Interviewer: The target is a VRR-NUC domain-containing protein from Oxalobacteraceae.

Target sequence: MKRHDCMPPPKEHEIQATFIYWVRLAEKTDWRLRLLFAVPNAGKRTRAEAAWMLAEGLRAGVPDIMLPFPSGPFVGLAIEFKRPGETTSEKQDDYITLLVDAGWLVVICTDSEAAVRTVQDYLRQEK

Starting nanobody, numbered sequentially: QVQLVESGGGVVQTGDSLMLSCTVSGHSVSRLVVGWFRQTPRKQREFVAAITNLLDETIYGNSVKGRFTVSRDNAKNMVYLRMNSLKPEDTAVYFCAVAYVNPDDLDDPKSYNYWGQGTQVTVSS

Structure prediction before any mutation:
């Protein structure tokens, strides 16, 4: 009898990559999406590489995705990707609180489709 | 420091309508996700409704869909829960709650940062 052949749940990195693929296509017709960028929060690093990135301004707890374009009552949109059931860390919660106080919309997404819908809804808001 | 005060609870009869209010202080309600939950003595806290800080999207629990309406008044910094066609099983303490972050799980109490004290709604036969 074969074990389960179903694909494992997507990793957080894979969810983000699928979302970014959509962004790269959509930005061809919506220039506002060219402002969207990913923060390099993930990946294996040597201690030396991590020290260099921190010295150059990398900050722990920053959301995965930033869109610094104002819409509705917000000055920008931030998206944090999580696998279903995972929660934000203390460092993430601390930074997110600062973003919210600064006027950012912060959204947790557990799949790429939710992230795409979030960006589309965000940009549809009235001024 | 965000504070929430529910009001409008009371005793009503089956079929009646009632409107609950949630007064928010310490933050603009337009930037918050607001949820309504209810609690009976022998059950876990049940999700009732939410209104998000993105396009005022609304979501309802299955037991109240079509009967309850959540709305927001940004000028008064208030959120409302209008409850129509009330049934005895709607009897509970009703709580409003807010979240800063738009969560993936709007129906999960853990997604909410601040809670009100609750207001009792009793629906008699």
């Amino acid at each position: 009898m074969k074990r389960h052949d179903c694909m494992p749940p997507p990793k957080e990195h894979e969810i983000q990559a699928t979302f970014i693929y959509w962004v790269r296509l959509a930005e061809k017709t919506d220039w506002r999406l060219r402002l969207l960028f990913a923060v390099p929060n993930a990946g294996k690093r040597t201690r030396a590489e991590a020290a260099w990135m921190l010295a150059e301004g990398l900050r722990a707890g920053v959301p995965d995705i930033m869109l610094p374009f104002p819409s509705g009552p917000f000055v920008g949109l931030a998206i944090e990707f999580k696998r279903p059931g995972e929660t934000t860390s203390e460092k993430q919660d601390d930074y997110i609180t600062l973003l919210v106080d600064a006027g950012w919309l912060v959204v947790i997404c557990t799949d790429s489709e939710a992230a795409v819908r979030t960006v589309q809804d965000y940009l549809r808001q009235e001024k | 420091q965000v504070q929430l005060v529910e009001s409008g609870g009371g005793v009503v009869q089956t079929g009646d309508s009632l409107m609950l209010s949630c007064t928010v202080s310490g933050h603009s309600v337009s930037r918050l996700v607001v949820g309504w939950f209810r609690q009976t003595p022998r059950k876990q806290r049940e999700f009732v409704a939410a209104i998000t800080n993105l396009l005022d999207e609304t979501i309802y629990g299955n037991s109240v869909k079509g009967r309850f309406t959540v709305s927001r008044d940004n000028a008064k910094n208030m959120v409302y829960l209008r409850m129509n066609s009330l049934k005895p099983e709607d009897t509970a303490v009703y709580f409003c709650a807010v979240a800063y972050v738009n969560p993936d799980d709007l129906d999960d109490p853990k997604s909410y940062n601040y809670w009100g004290q609750g207001t009792q709604v009793t629906v008699s036969s």

Designer: Every structure here is computed, and each verdict on binding comes from assessing those predicted interfaces, not from measurement.

Interviewer: What does Y100L in the binder's CDR3 do?

Designer: The prediction is essentially unchanged, so the starting design remains the reference, our best so far. Leucine rests against the target's Val100 as tyrosine does, suggesting that this contact needs no aromatic ring.

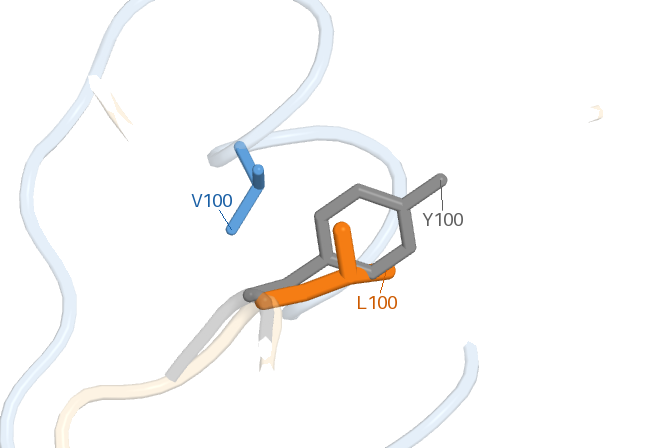
Y100L beside target Val100, with the old side chain gray, the new one orange and target residues blue. Dashes in these pictures mark polar contacts in a single prediction; the text goes by what most predictions agree on, which may be fewer bonds.

Interviewer: And N53Q, in CDR2?

Designer: It comes out far behind in the prediction. Glutamine keeps asparagine's contact with the target's Phe74 and also reaches its Leu105, while the binder's Val101 picks up target Ile96. Those added contacts don't explain the loss, though a longer side chain may fit poorly here.

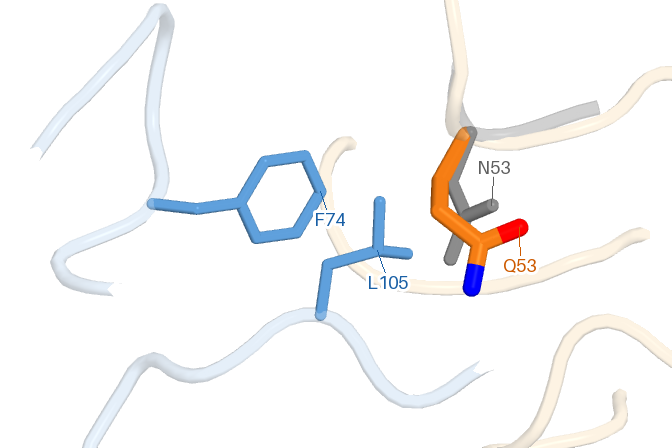
N53Q with target Phe74 and Leu105.

Interviewer: What about V101A, in CDR3?

Designer: The modelled interface improves, making this the reference. Alanine retains valine's packing against the target's strand residues Val106 and Ile108 and adds Ile96. The binder's His27 also gains a hydrogen bond to target Asp101, and its Tyr100 meets target Thr97. The smaller side chain perhaps lets the surrounding loops settle closer.

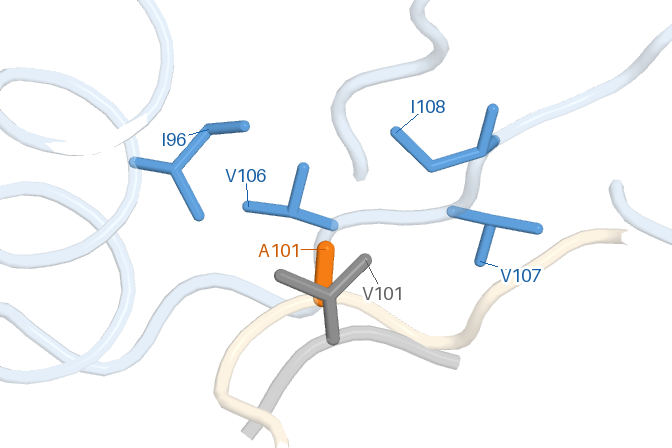
V101A among target Ile96, Val106, Val107 and Ile108.

Interviewer: How does R31E in CDR1 fare?

Designer: It is predicted to bind far more weakly, and the model cannot place it reliably. Arginine only grazes the target's Pro73, Phe74, Val100 and Gly103, so little packing is at stake. Repulsion between glutamate and the target's nearby Asp101 is a plausible cause.

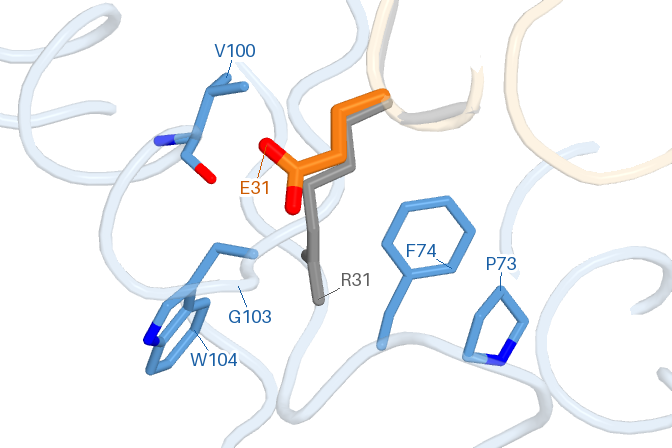
R31E laid onto the reference's pose, with target Pro73, Phe74, Val100, Gly103 and Trp104.

Interviewer: Suppose R31Y is paired with L55H in CDR2?

Designer: The pair comes out behind in the prediction. Tyrosine replaces arginine's glancing contacts with packing on the target's Phe74. Histidine keeps leucine's contacts with target Asp121 and Gln125, adding a hydrogen bond to the Asp121 backbone. These contacts don't account for the decline, and neither substitution can be singled out.

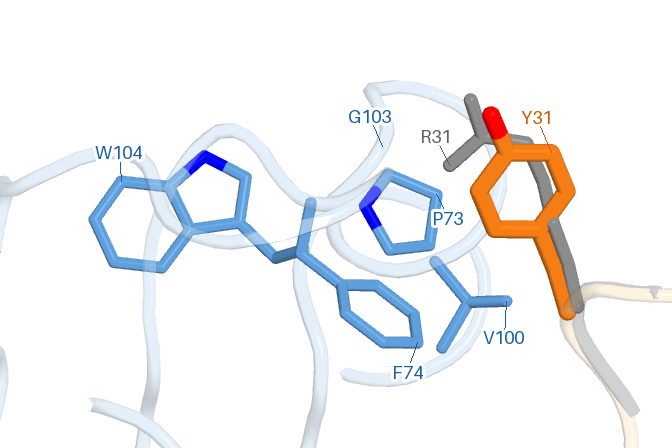
R31Y near target Pro73, Phe74, Val100, Gly103 and Trp104.

Interviewer: And L55M with A101V?

Designer: The modelled interface deteriorates. Methionine has leucine's partners, valine has alanine's, and the binder's Leu54 gains target Thr118. But the binder's His27 loses its bond to target Asp101, and its Tyr100 leaves target Thr97. Both contacts arrived with alanine, so restoring valine probably contributes, although methionine's share is unknown.

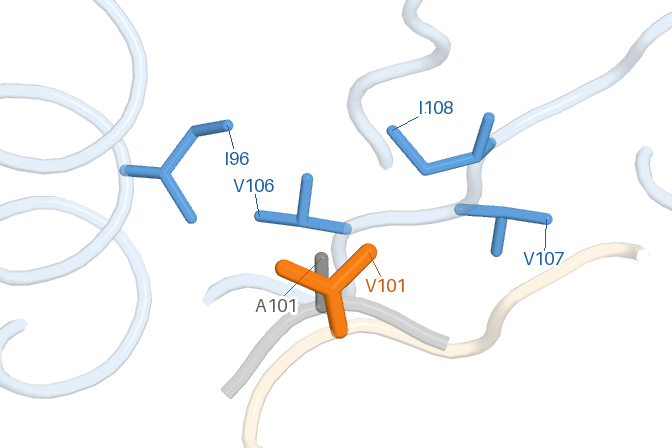
A101V among target Ile96, Val106, Val107 and Ile108.

Interviewer: What happens with L54F, in CDR2?

Designer: It finishes level in the prediction, and leucine stays. Both side chains lie against the target's Leu105 and its helix residues Asp121, Tyr122 and Gln125. This patch seems to accept either hydrophobic shape.

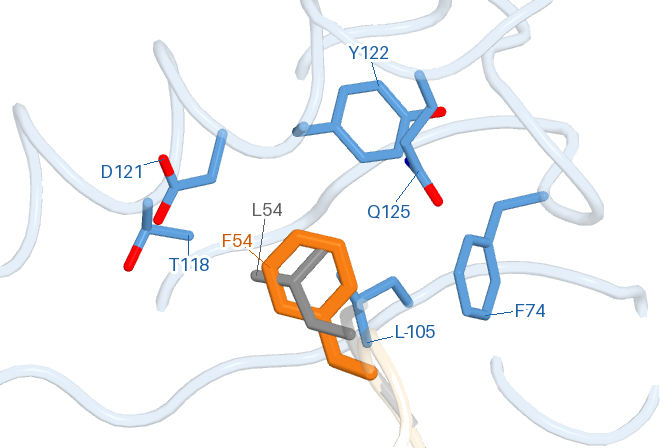
L54F with target Phe74, Leu105, Thr118, Asp121, Tyr122 and Gln125.

Interviewer: What about H27N in CDR1 together with S111N in CDR3?

Designer: This design is predicted to bind better and becomes the reference. Asn27 hydrogen-bonds to the target's Asp101, as histidine does, while binder position 111 has no consistent target contact before or after. The contacts leave the gain unexplained, and the credit can't be divided.

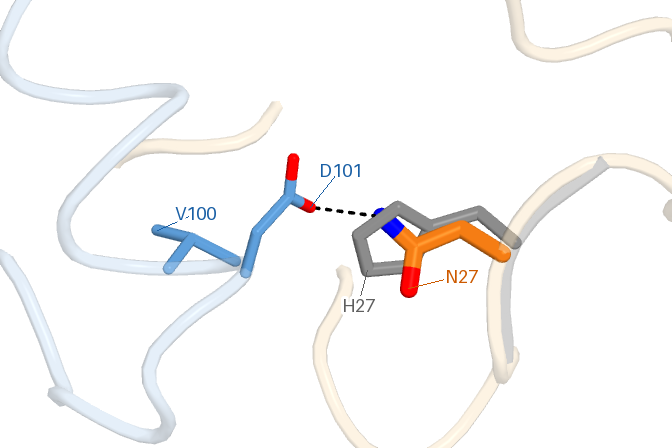
H27N beside target Val100 and Asp101.

Interviewer: And L54E with E57P, both in CDR2?

Designer: Predicted binding is much worse, with no dependable docked arrangement. In the reference, Leu54 covers the target's Leu105, Asp121 and Gln125, and Glu57 lies near the like-charged Asp121. Proline removes that charge, but glutamate at 54 puts another where a hydrophobic group sat. Proline could also distort the loop, so either may be responsible.

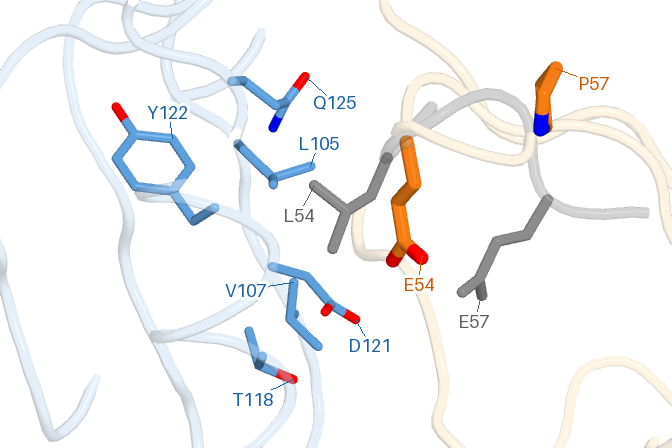
L54E and E57P with target Leu105, Val107, Thr118, Asp121, Tyr122 and Gln125.

Interviewer: How does N102I in CDR3 compare?

Designer: It is predicted to bind more tightly and takes over as the reference. Like asparagine, isoleucine makes backbone-to-backbone hydrogen bonds with the target's Val106 and Ile108 and packs against its Val107. It also reaches target Leu105. A branched hydrocarbon probably suits that nonpolar surface better than an amide, while the backbone pairing survives.

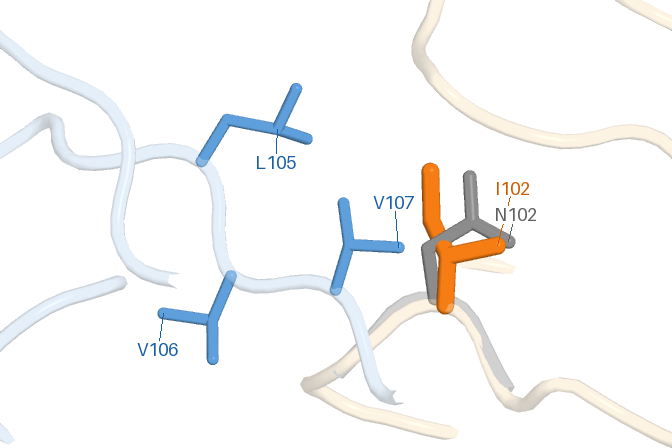
N102I against target Leu105, Val106 and Val107.

Interviewer: What of I102T with D104L, in the same loop?

Designer: The modelled interface deteriorates sharply. Threonine keeps the backbone bonds and target Val107 but loses target Leu105. Leucine still touches the target's Thr110, yet gives up aspartate's hydrogen bond to it. It also removes a like charge near target Asp111 and gains a backbone bond with target Ile108, while the binder's Arg31 bonds to the target's Asp101 backbone. The losses apparently outweigh these gains, but which matters more is unresolved.

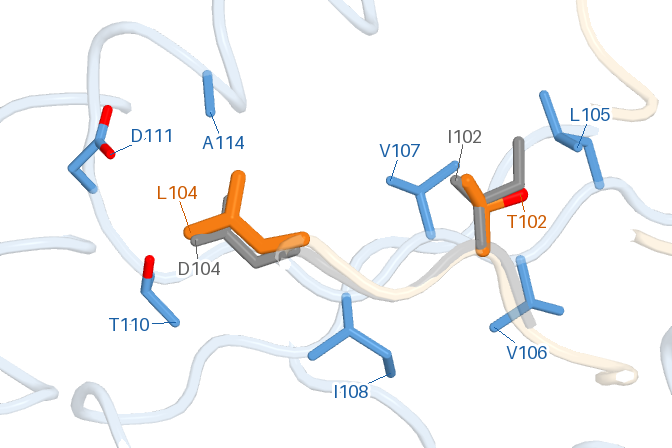
I102T and D104L with target Leu105, Val106, Val107, Ile108, Thr110, Asp111 and Ala114.

Interviewer: And N53R?

Designer: It is predicted to bind worse. Arginine keeps the target's Phe74, adds its Leu105 and hydrogen-bonds to its Trp104 backbone, and the binder's Leu54 regains target Tyr122. As with glutamine, extra contacts bring no benefit, which hints that this position prefers a short residue.

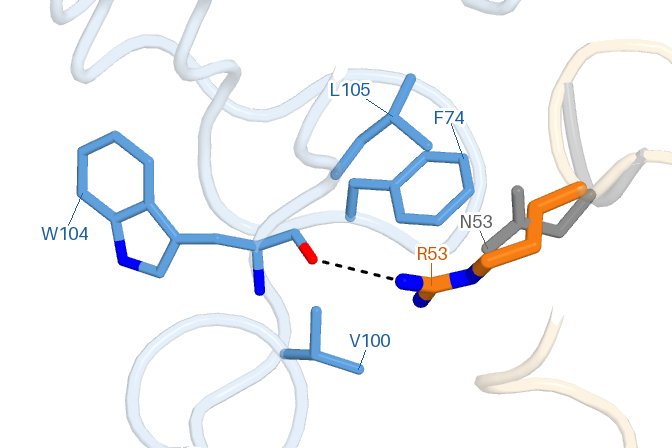
N53R with target Phe74, Val100, Trp104 and Leu105.

Interviewer: What does R31K do?

Designer: Predicted binding holds steady, so arginine is retained. Where arginine now just brushes the target's Val100 and Asp101, lysine packs on the former and hydrogen-bonds to the latter's backbone. Meanwhile the binder's Asp104 loses both its bond to target Thr110 and its closeness to target Asp111. Either positive residue seems acceptable at 31.

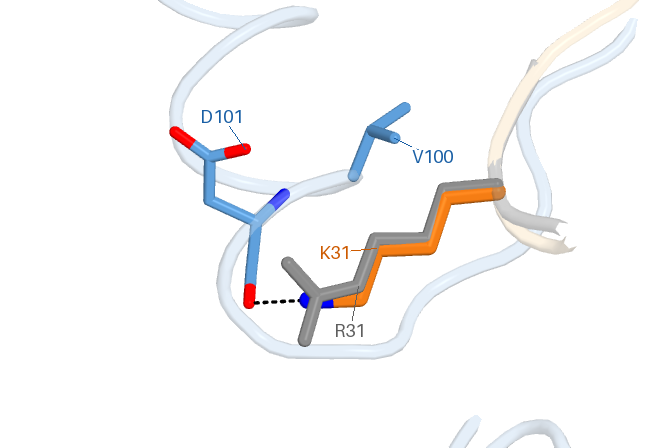
R31K beside target Val100 and Asp101.

Interviewer: How about N53F with Y100F?

Designer: They come out far behind in the prediction, without a trustworthy pose. In the reference, Asn53 touches the target's Phe74, and Tyr100 its Thr97 and Val100. Since leucine was tolerated at 100 and both longer residues fared poorly at 53, I suspect the ring at 53, but this pair doesn't isolate it.

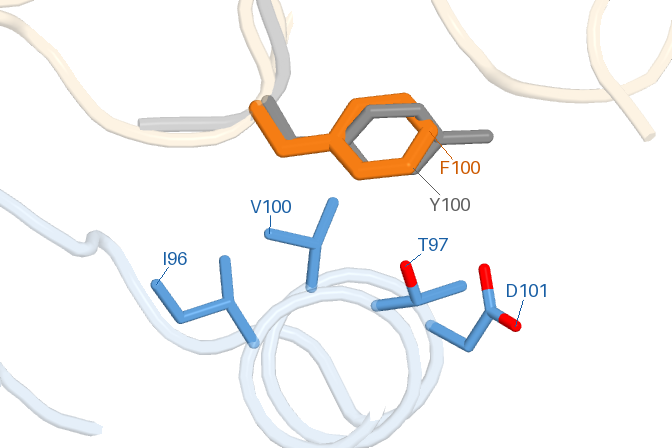
Y100F with target Ile96, Thr97, Val100 and Asp101.

Interviewer: And L54R?

Designer: It is predicted to bind much more weakly. Of leucine's partners on the target, arginine keeps Leu105 but loses Asp121 and Gln125. The binder's Asn53 also leaves target Phe74, and its Leu55 leaves target Asp121. Despite that nearby acid, the site appears to want hydrophobic packing, consistent with the phenylalanine and glutamate variants.

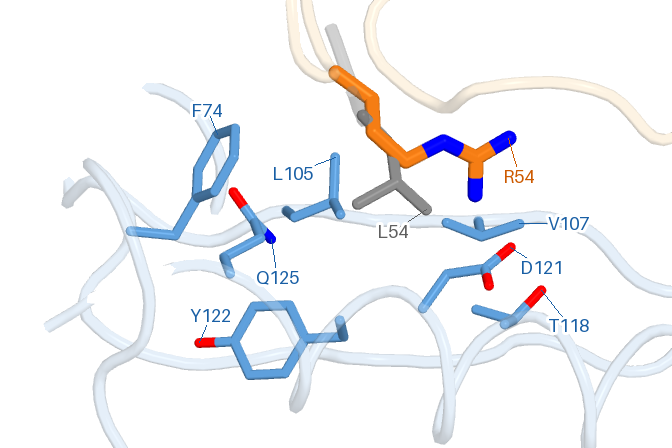
L54R with target Phe74, Leu105, Val107, Thr118, Asp121, Tyr122 and Gln125.

Interviewer: What about N113D, in CDR3?

Designer: The modelled interface is no better or worse, and the reference stands. Asparagine only skims the target's Asp93, and aspartate makes no lasting contact, so the position looks peripheral.

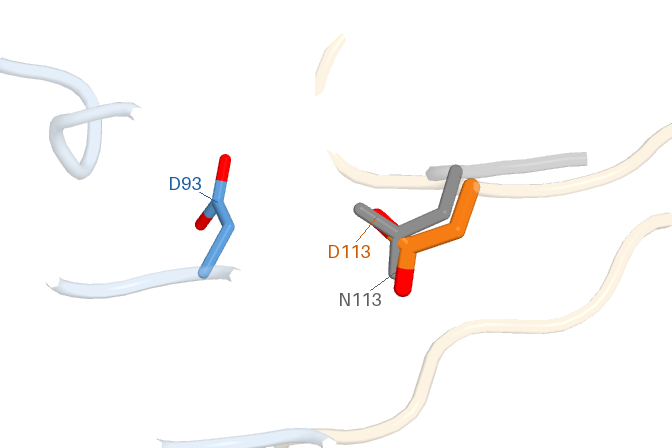
N113D near target Asp93.

Interviewer: Which design is best overall?

Designer: The one from the N102I step, which also carries V101A, H27N and S111N. It comes out far ahead of the start in the prediction, with a confidently modelled interface.

Its sequence: QVQLVESGGGVVQTGDSLMLSCTVSGNSVSRLVVGWFRQTPRKQREFVAAITNLLDETIYGNSVKGRFTVSRDNAKNMVYLRMNSLKPEDTAVYFCAVAYAIPDDLDDPKNYNYWGQGTQVTVSS

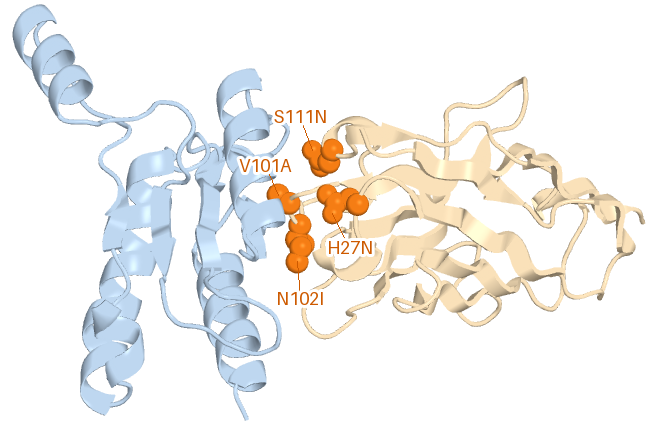
The final complex, with the target pale blue, the binder pale orange and side chains that differ from the start as orange spheres.

Interviewer: So what does this target want from a binder?

Designer: The predictions favor a CDR3 that pairs its backbone with the target's strand at Val106 and Ile108. On the binder, that goes with a small alanine at 101 and a hydrophobic isoleucine at 102, covering target Leu105 and Val107. Tyrosine or leucine serves at 100, against target Val100. Asp104 stays beside target Thr110, though it is never changed alone.

In the binder's other loops, they favor a short asparagine at 53 against target Phe74, and leucine or phenylalanine at 54 between target Leu105 and the helix bearing Asp121. Leu55 remains next to it, with Asn27 hydrogen-bonding to target Asp101 and arginine or lysine at 31.

They disfavor longer side chains at binder position 53, charge at 54, glutamate at 31 and valine's extra bulk at 101. Added contacts alone are a poor guide, since several variants gain them and are still predicted to bind worse.